Researcher: The target is a polymerase nucleotidyl transferase domain-containing protein from Sulfolobales. Its site spans helices, strands and loops, mixing aromatic and charged side chains.

Target sequence: MSDYLIRRAKEREEAFSRLNEYLSRIKEIATSMDRGARVFLFGSVARGNFKPDSDIDVLVISDILGNSTESKVETIEEIMEKIKNNFFEIHVISSKEYEIWYKKFIDVMIEVQP

Starting minibinder, 84 residues: MLEEIRKALEKLLKATQKGPEETAKAMEEAAKLFDEAGVEDPKEVNEMLVPVIARRNGVSEKTLRVILSEFLVVVNGYMRQKRQ

Folding the sequences together gives this model.
Amino acid sequence: MSDYLIRRAKEREEAFSRLNEYLSRIKEIATSMDRGARVFLFGSVARGNFKPDSDIDVLVISDILGNSTESKVETIEEIMEKIKNNFFEIHVISSKEYEIWYKKFIDVMIEVQP
Amino acid sequence: MLEEIRKALEKLLKATQKGPEETAKAMEEAAKLFDEAGVEDPKEVNEMLVPVIARRNGVSEKTLRVILSEFLVVVNGYMRQKRQ
Repeated sequence: MSDYLIRRAKEREEAFSRLNEYLSRIKEIATSMDRGARVFLFGSVARGNFKPDSDIDVLVISDILGNSTESKVETIEEIMEKIKNNFFEIHVISSKEYEIWYKKFIDVMIEVQP
Repeated sequence: MLEEIRKALEKLLKATQKGPEETAKAMEEAAKLFDEAGVEDPKEVNEMLVPVIARRNGVSEKTLRVILSEFLVVVNGYMRQKRQ
């Protein structure tokens, strides 16, 4: 029991200690596919009320990458393949989708800077 | 109650093929149902239903997970706003 929980806690602590490195990497990957892509941290991590098992929620807004469900799947797969970290939850949406259903349900967003 | 949730998520899946306004309406309807049903962990419920919904509707689990990930933002936000 304690070995699993200790290992999981160390893996989570490592991901959060390198959070800015991961966010910068996600931004680089997204902008390599669409230079106009904007990337944000949101959800419980951005609010500061996350739980030990919380995902790190990242939003990519791009009219190219969020153009279809297929482009979203491909983009998410590309990012996850390159960062290789299961604690990240990547959301890829169009600007219209952000306005219609994301904007009113997201309270805190922190834009990832270059 | 799980069957009603499954049907609402399948309605959402079909709405994504019609456009963003229809999708938004289906998302809010499903979020309301999750809240009324007392769902405490929408992500866990979604993961239980992914294989069933994907198989029933002839879509890949990857595609369905993207749609349900978008829904998670809506349902979690809906529930959070109701407590304020």

Modeller: Every structure and binding outcome here is a prediction from modelled target–binder complexes, not a measurement.

Researcher: The first step combines P20I, E21G, K62N and Q81N. Binder Pro20 rests on target Lys96 and Ile100, Glu21 and Lys62 form salt bridges with target Lys96 and Glu77, and Gln81 hydrogen-bonds to the target's Lys104 backbone. What happens?

Modeller: This is expected to be a weaker binder, so the starting design stays. Ile20 gains contacts, but both salt bridges go, Asn62 offers only a hydrogen bond, and Asn81 hardly reaches the target. The polar losses may be responsible together.

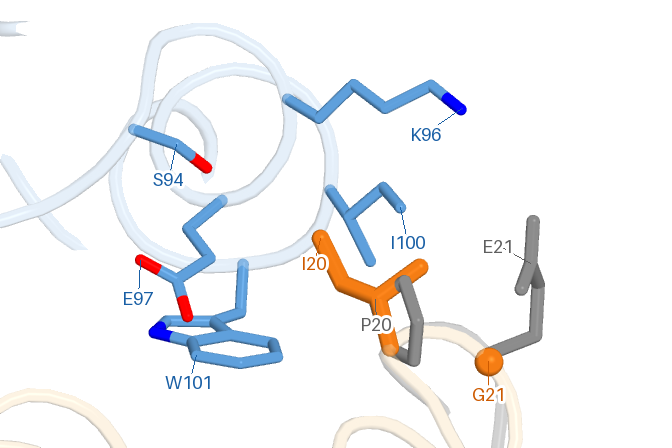
P20I and E21G, with old side chains gray, new ones orange, and target residues including Lys96 and Ile100 blue. The close-ups each come from a single predicted structure, whose polar contacts are dashed; the discussion ignores those that don't recur across predictions.

Researcher: What about K62N, V66T, S69D and Q81F? Besides the Lys62 and Gln81 contacts, this involves binder Val66, against target Lys72 and Val73, and binder Ser69, hydrogen-bonded to target Glu89 and His91.

Modeller: The set is predicted to impair binding greatly and is dropped. Asp69 puts a negative charge beside target Glu89, and Asn62 again lacks the salt bridge. Thr66 keeps its neighbours, while Phe81 meets target Phe105 and Asp107. Repulsion plausibly contributes.

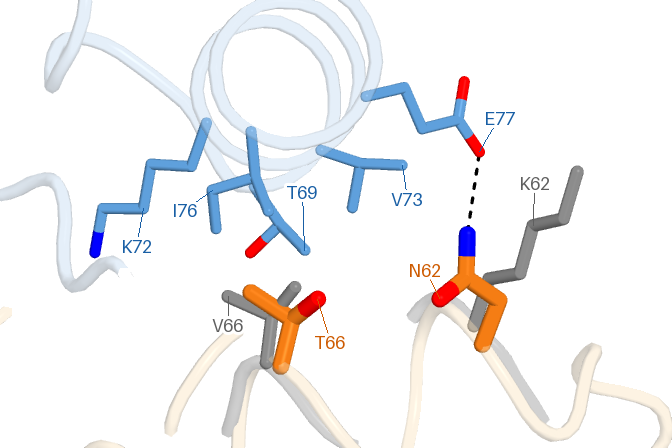
V66T and K62N with target Lys72, Val73 and Glu77.

Researcher: And V74E with R80K? Binder Val74 lies against target Trp101 and Phe105. Binder Arg80 leans on target Arg47, pairs with Asp107 and bonds to the Phe105 backbone.

Modeller: They are expected to reduce affinity and are not kept. Glu74 loses target Trp101, and Lys80 keeps the salt bridge without the backbone bond. A carboxylate probably suits the aromatic patch poorly, and lysine lacks arginine's spread of hydrogen-bond donors.

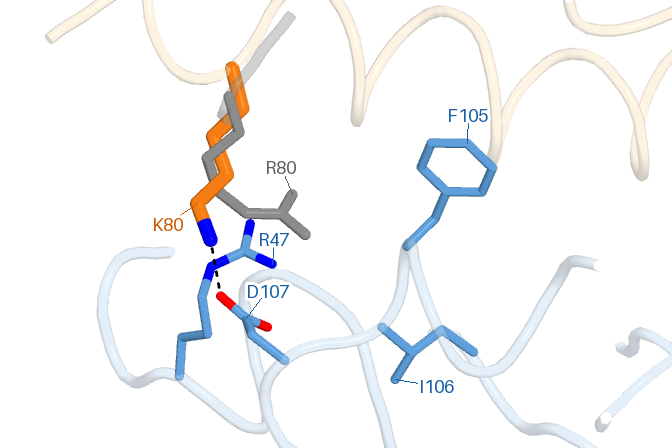
R80K with target Arg47, Phe105 and Asp107.

Researcher: K43L and V74S change that same valine and binder Lys43, which pairs with target Asp55.

Modeller: That gives a poorer predicted binder, also discarded. Leu43 makes no lasting contact, and Ser74 touches target Phe105 but not Trp101. Both polar replacements at 74 lose the tryptophan, suggesting a hydrophobic preference, though neither comes alone.

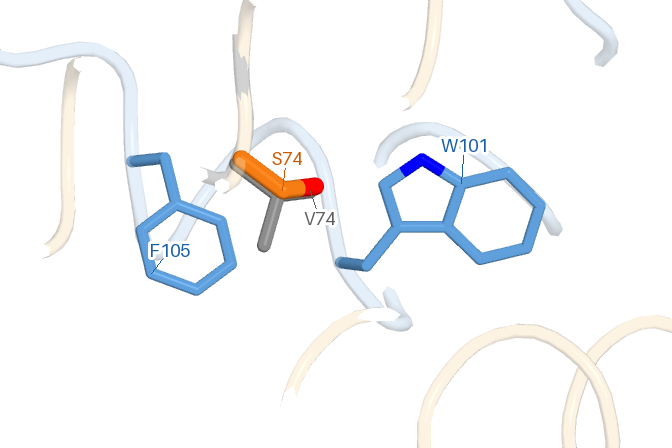
V74S with target Trp101 and Phe105.

Researcher: How do M27Q and T63Y fare? Binder Met27 touches target Trp101, and binder Thr63 touches target Thr69.

Modeller: They are predicted to improve binding, making this the best design so far. Gln27 stays against the tryptophan, while Tyr63 covers target Thr69 and Glu70. The ring's broader surface may help, but the two effects can't be separated.

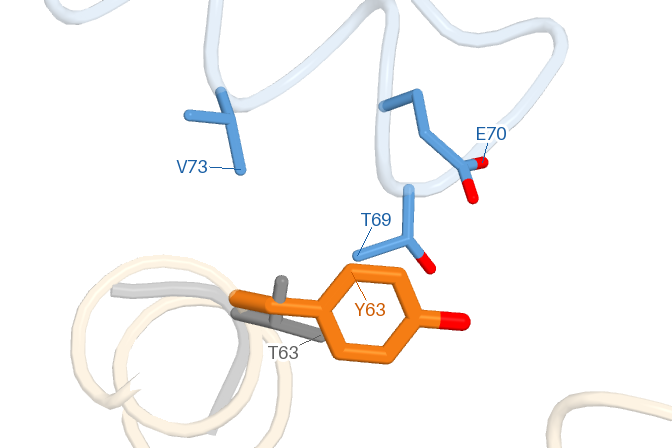
T63Y with target Thr69, Glu70 and Val73.

Researcher: On that design come I67F and S69K. Binder Ile67 contacts target Thr69, and Ser69 bonds to target Glu89 and His91.

Modeller: The pair is predicted to diminish binding and is dropped. Lys69 forms a salt bridge with target Glu89 and bonds to the Ile90 backbone, but Phe67 loses steady contact. Lost packing or added bulk may outweigh the new bonds.

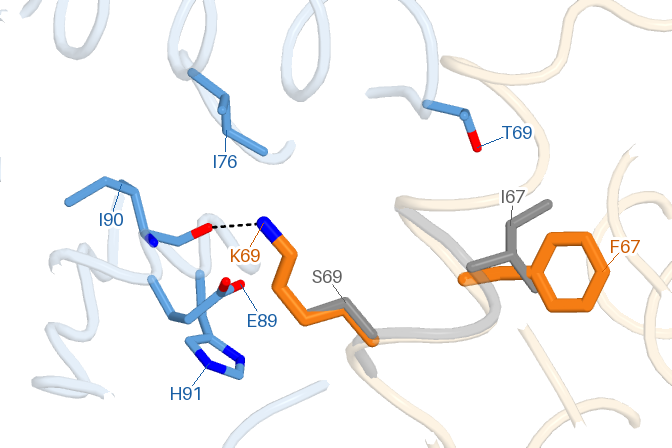
S69K and I67F with target Thr69, Glu89, Ile90 and His91.

Researcher: What does V45T do? Binder Val45, in helix 3, has no stable target contact.

Modeller: Predicted binding is about the same, and valine stays. Threonine is similar in size and also makes no contact, which probably explains it.

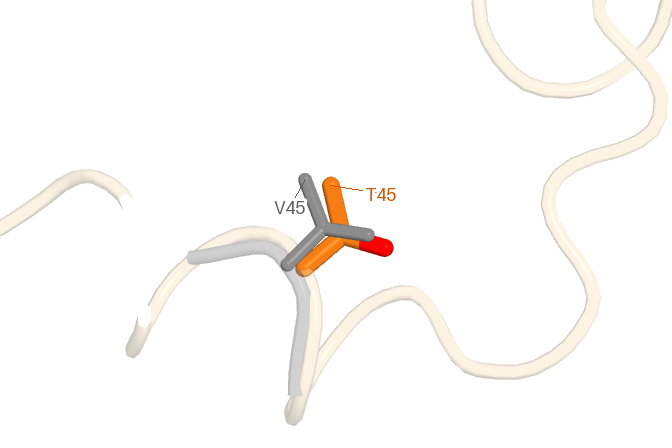
V45T, with no target residue near enough to draw.

Researcher: And A24L with V66L? Binder Ala24 sits against target Trp101, and Val66 against target Thr69, Lys72 and Val73.

Modeller: This is expected to be a much weaker binder and is rejected. Leu24 adds target Ile100 and Leu66 keeps the same partners, but the binder's Glu21 salt bridge and its Ser69 bond to target His91 disappear. Larger side chains may wedge the surfaces apart.

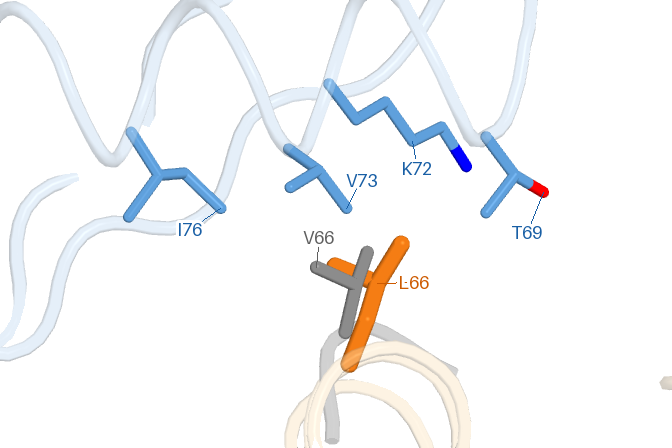
V66L with target Thr69, Lys72, Val73 and Ile76.

Researcher: Next are P20Q and E70K. Pro20 still rests on target Lys96 and Ile100. Binder Glu70 pairs with target Lys72 and touches Tyr102, close to the target's like-charged Glu97.

Modeller: They are expected to reduce affinity sharply, so neither stays. Lys70 pairs with target Glu97 instead, Gln20 only grazes the surface, and binder Glu21 loses its contacts. Reversing the charge may just trade one repulsion for another, now with target Lys72.

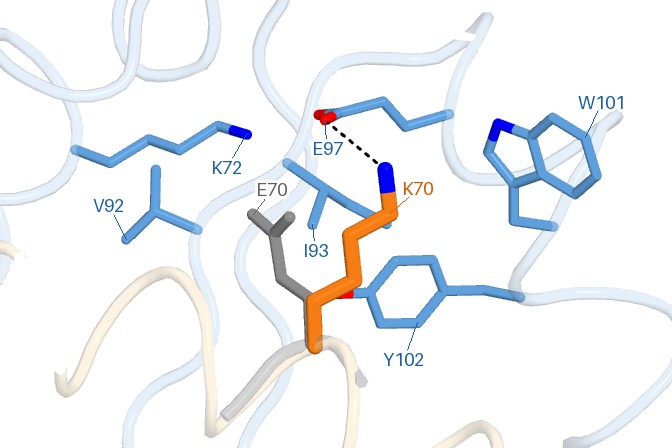
E70K with target Lys72, Glu97, Trp101 and Tyr102.

Researcher: What of P20K and Q27V, replacing that proline and the binder glutamine lying on target Trp101?

Modeller: The result is a far poorer predicted binder, which is set aside. Lys20 gains a salt bridge to target Glu97 and Val27 still touches the tryptophan, while binder Glu21 leaves target Ile100. These contacts don't explain so large a drop.

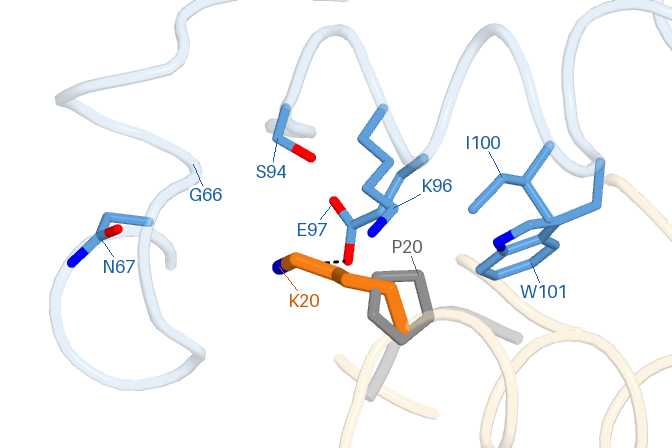
P20K with target Lys96, Glu97 and Ile100.

Researcher: E70N changes only the binder glutamate that sits near target Lys72 and Glu97.

Modeller: It is expected to enhance affinity and is carried forward. Asn70 hydrogen-bonds to the target's Val92 backbone and still touches Tyr102. Binder Gln27 now bonds to target Trp101 and Tyr102, while binder Pro20 shifts onto target Glu97. A compact, neutral amide seems to suit a spot flanked by opposite charges.

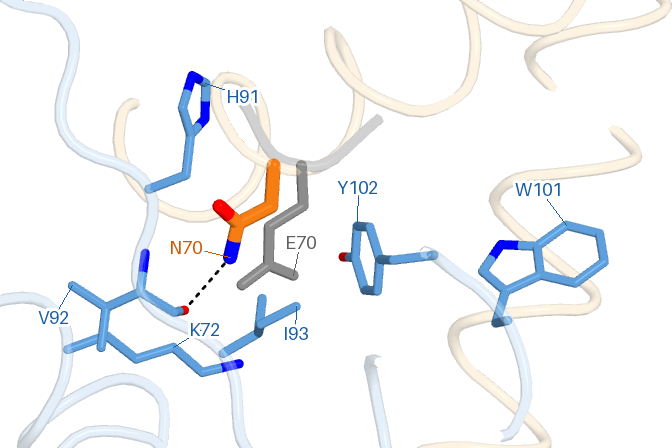
E70N with target Lys72, Val92, Trp101 and Tyr102.

Researcher: Then Q27R, I67W, S69N and N70Y? These replace the binder's hydrogen-bonding Gln27, Ser69 and Asn70, plus Ile67 on target Thr69.

Modeller: They are predicted to impair binding severely and are discarded. The binder can't be placed reliably, so its new contacts are unknown. All four side chains grow, making crowding a possible cause.

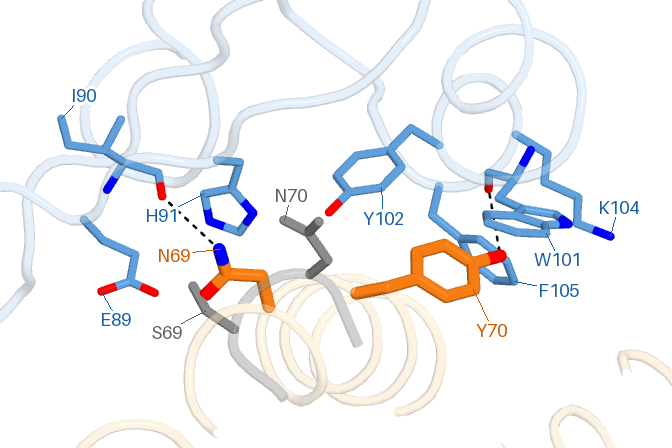
N70Y and S69N with target Glu89, His91, Trp101 and Tyr102.

Researcher: How about Q81K? Binder Gln81 bonds to the target's Lys104 backbone.

Modeller: Expected affinity is essentially unchanged, and glutamine remains. Lys81 makes the same bond, so either long donor appears to serve.

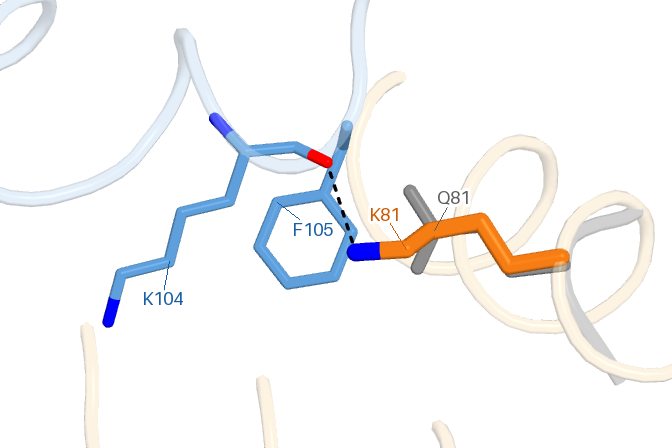
Q81K with target Lys104 and Phe105.

Researcher: And M79F? Binder Met79, in helix 4, has no regular partner on the target.

Modeller: It is a comparable predicted binder and isn't adopted. Phe79 finds no partner either, so the position probably adds little to the interface.

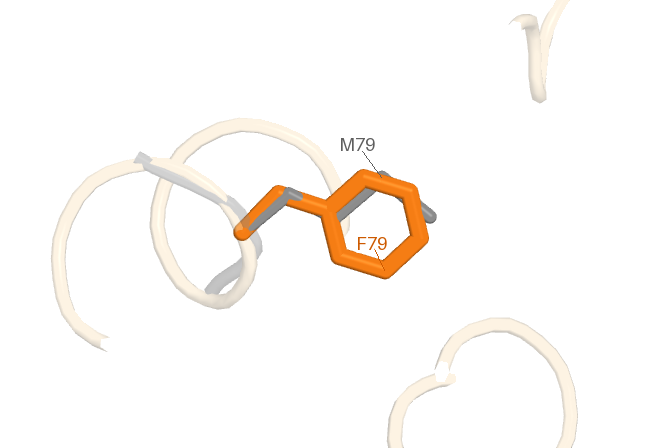
M79F, with no target residue within drawing range.

Researcher: P20V comes with F34M. Binder Pro20 now touches target Glu97, and binder Phe34 has no steady target contact.

Modeller: Together they are predicted to diminish binding greatly and are dropped. Val20 spreads across target Lys96, Glu97, Ile100 and Trp101, and Met34 stays off the interface. However, binder Gln27 and Asn70 lose their bonds to target Tyr102 and Val92, respectively. Altered packing within the binder might shift its helices.

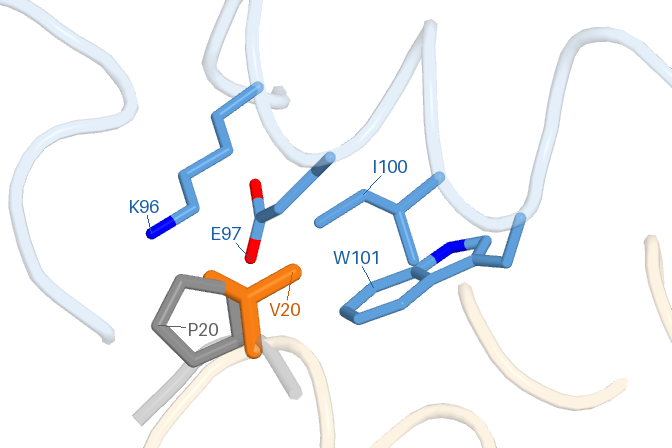
P20V with target Lys96, Glu97, Ile100 and Trp101.

Researcher: What about M48R? Binder Met48, in helix 3, makes no lasting target contact.

Modeller: This is expected to be a weaker binder, so methionine stays. Arg48 makes none either, and binder Pro20 moves from target Glu97 to Lys96. The contacts offer no clear explanation.

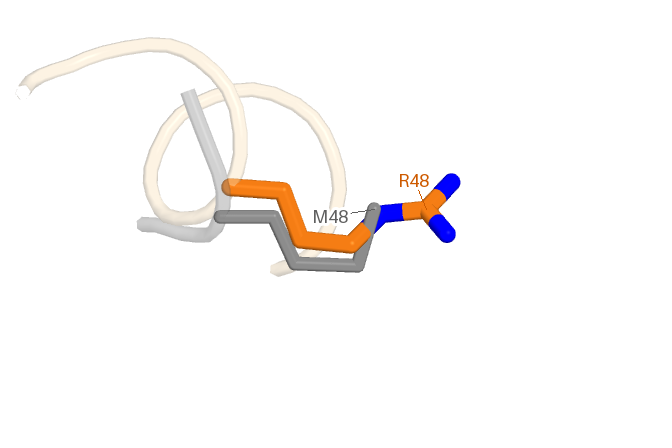
M48R, with no target residue close enough to show.

Researcher: Consider A31L, E40K, V45T and S69G. Of these binder residues, only Ser69 steadily engages the target, bonding to Glu89 and His91.

Modeller: The combination is predicted to boost binding and becomes the best design so far. Gly69 keeps a backbone bond to target His91, Leu31 brushes target Phe105, and binder Arg80 adds packing against target Asp107. The serine hydroxyl appears dispensable here, but no single mutation can take the credit.

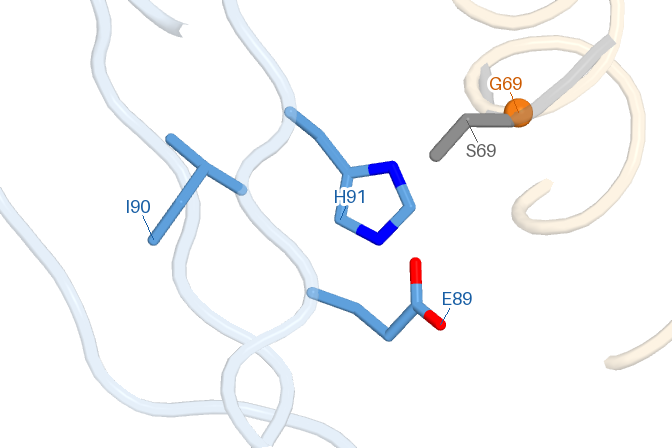
S69G with target Glu89, Ile90 and His91.

Researcher: And P20V with K25E? Binder Pro20 touches target Glu97, while binder Lys25 has no stable target partner.

Modeller: Predicted binding holds about level, and neither is kept. Val20 contacts target Lys96, Glu97 and Ile100, and Glu25 stays clear. Valine thus seems tolerable, which points to F34M in the earlier loss, although the backgrounds differ.

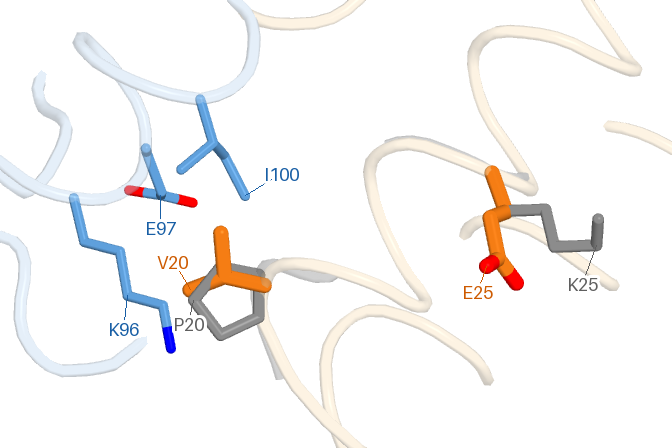
P20V and K25E with target Lys96, Glu97 and Ile100.

Researcher: Which design is best overall?

Modeller: The one carrying M27Q, A31L, E40K, V45T, T63Y, S69G and E70N. It is expected to be a much stronger binder than the start, and its interface is modelled with confidence.

Its sequence: MLEEIRKALEKLLKATQKGPEETAKAQEEALKLFDEAGVKDPKETNEMLVPVIARRNGVSEKYLRVILGNFLVVVNGYMRQKRQ

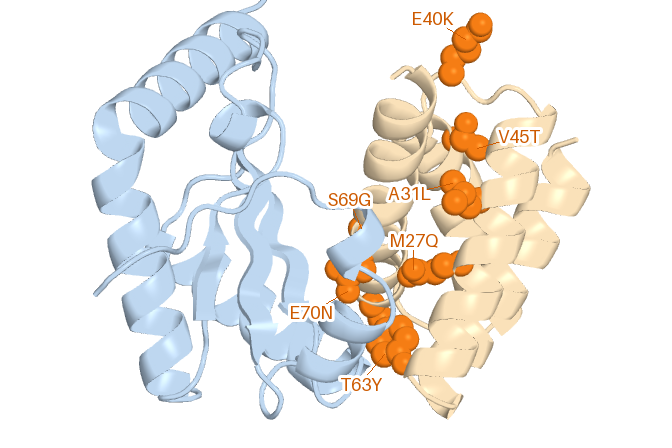
The whole final complex, with the target pale blue, the binder pale orange and side chains differing from the start as orange spheres.

Researcher: What does this target want from a binder?

Modeller: The predictions favor compact hydrophobic residues on binder helices 2 and 4. Binder Ala24, Val73 and Val74 cover the target's aromatic patch around Trp101, Tyr102 and Phe105, joined by binder Tyr78. Binder Tyr63, Val66 and Ile67 lie along the target helix bearing Thr69 and Val73.

They also favor neutral amides at binder positions 27 and 70, bonding to the target's aromatic side chains and Val92 backbone, and a small residue at 69 beside target His91. Of the gains, only Asn70 is isolated. Around these, the favored design keeps salt bridges from binder Glu21 to target Lys96, Lys43 to target Asp55 and Glu89, Lys62 to target Glu77, and Arg80 to target Asp107, plus a long donor at 81.

The predictions lean against extra bulk at binder positions 24, 66 and 67, charge at 69 or 70, polar residues at 74, and replacing Phe34, though that evidence mostly comes from combined mutations. They also disfavor arginine at 48, so a position without target contacts is not automatically free to change.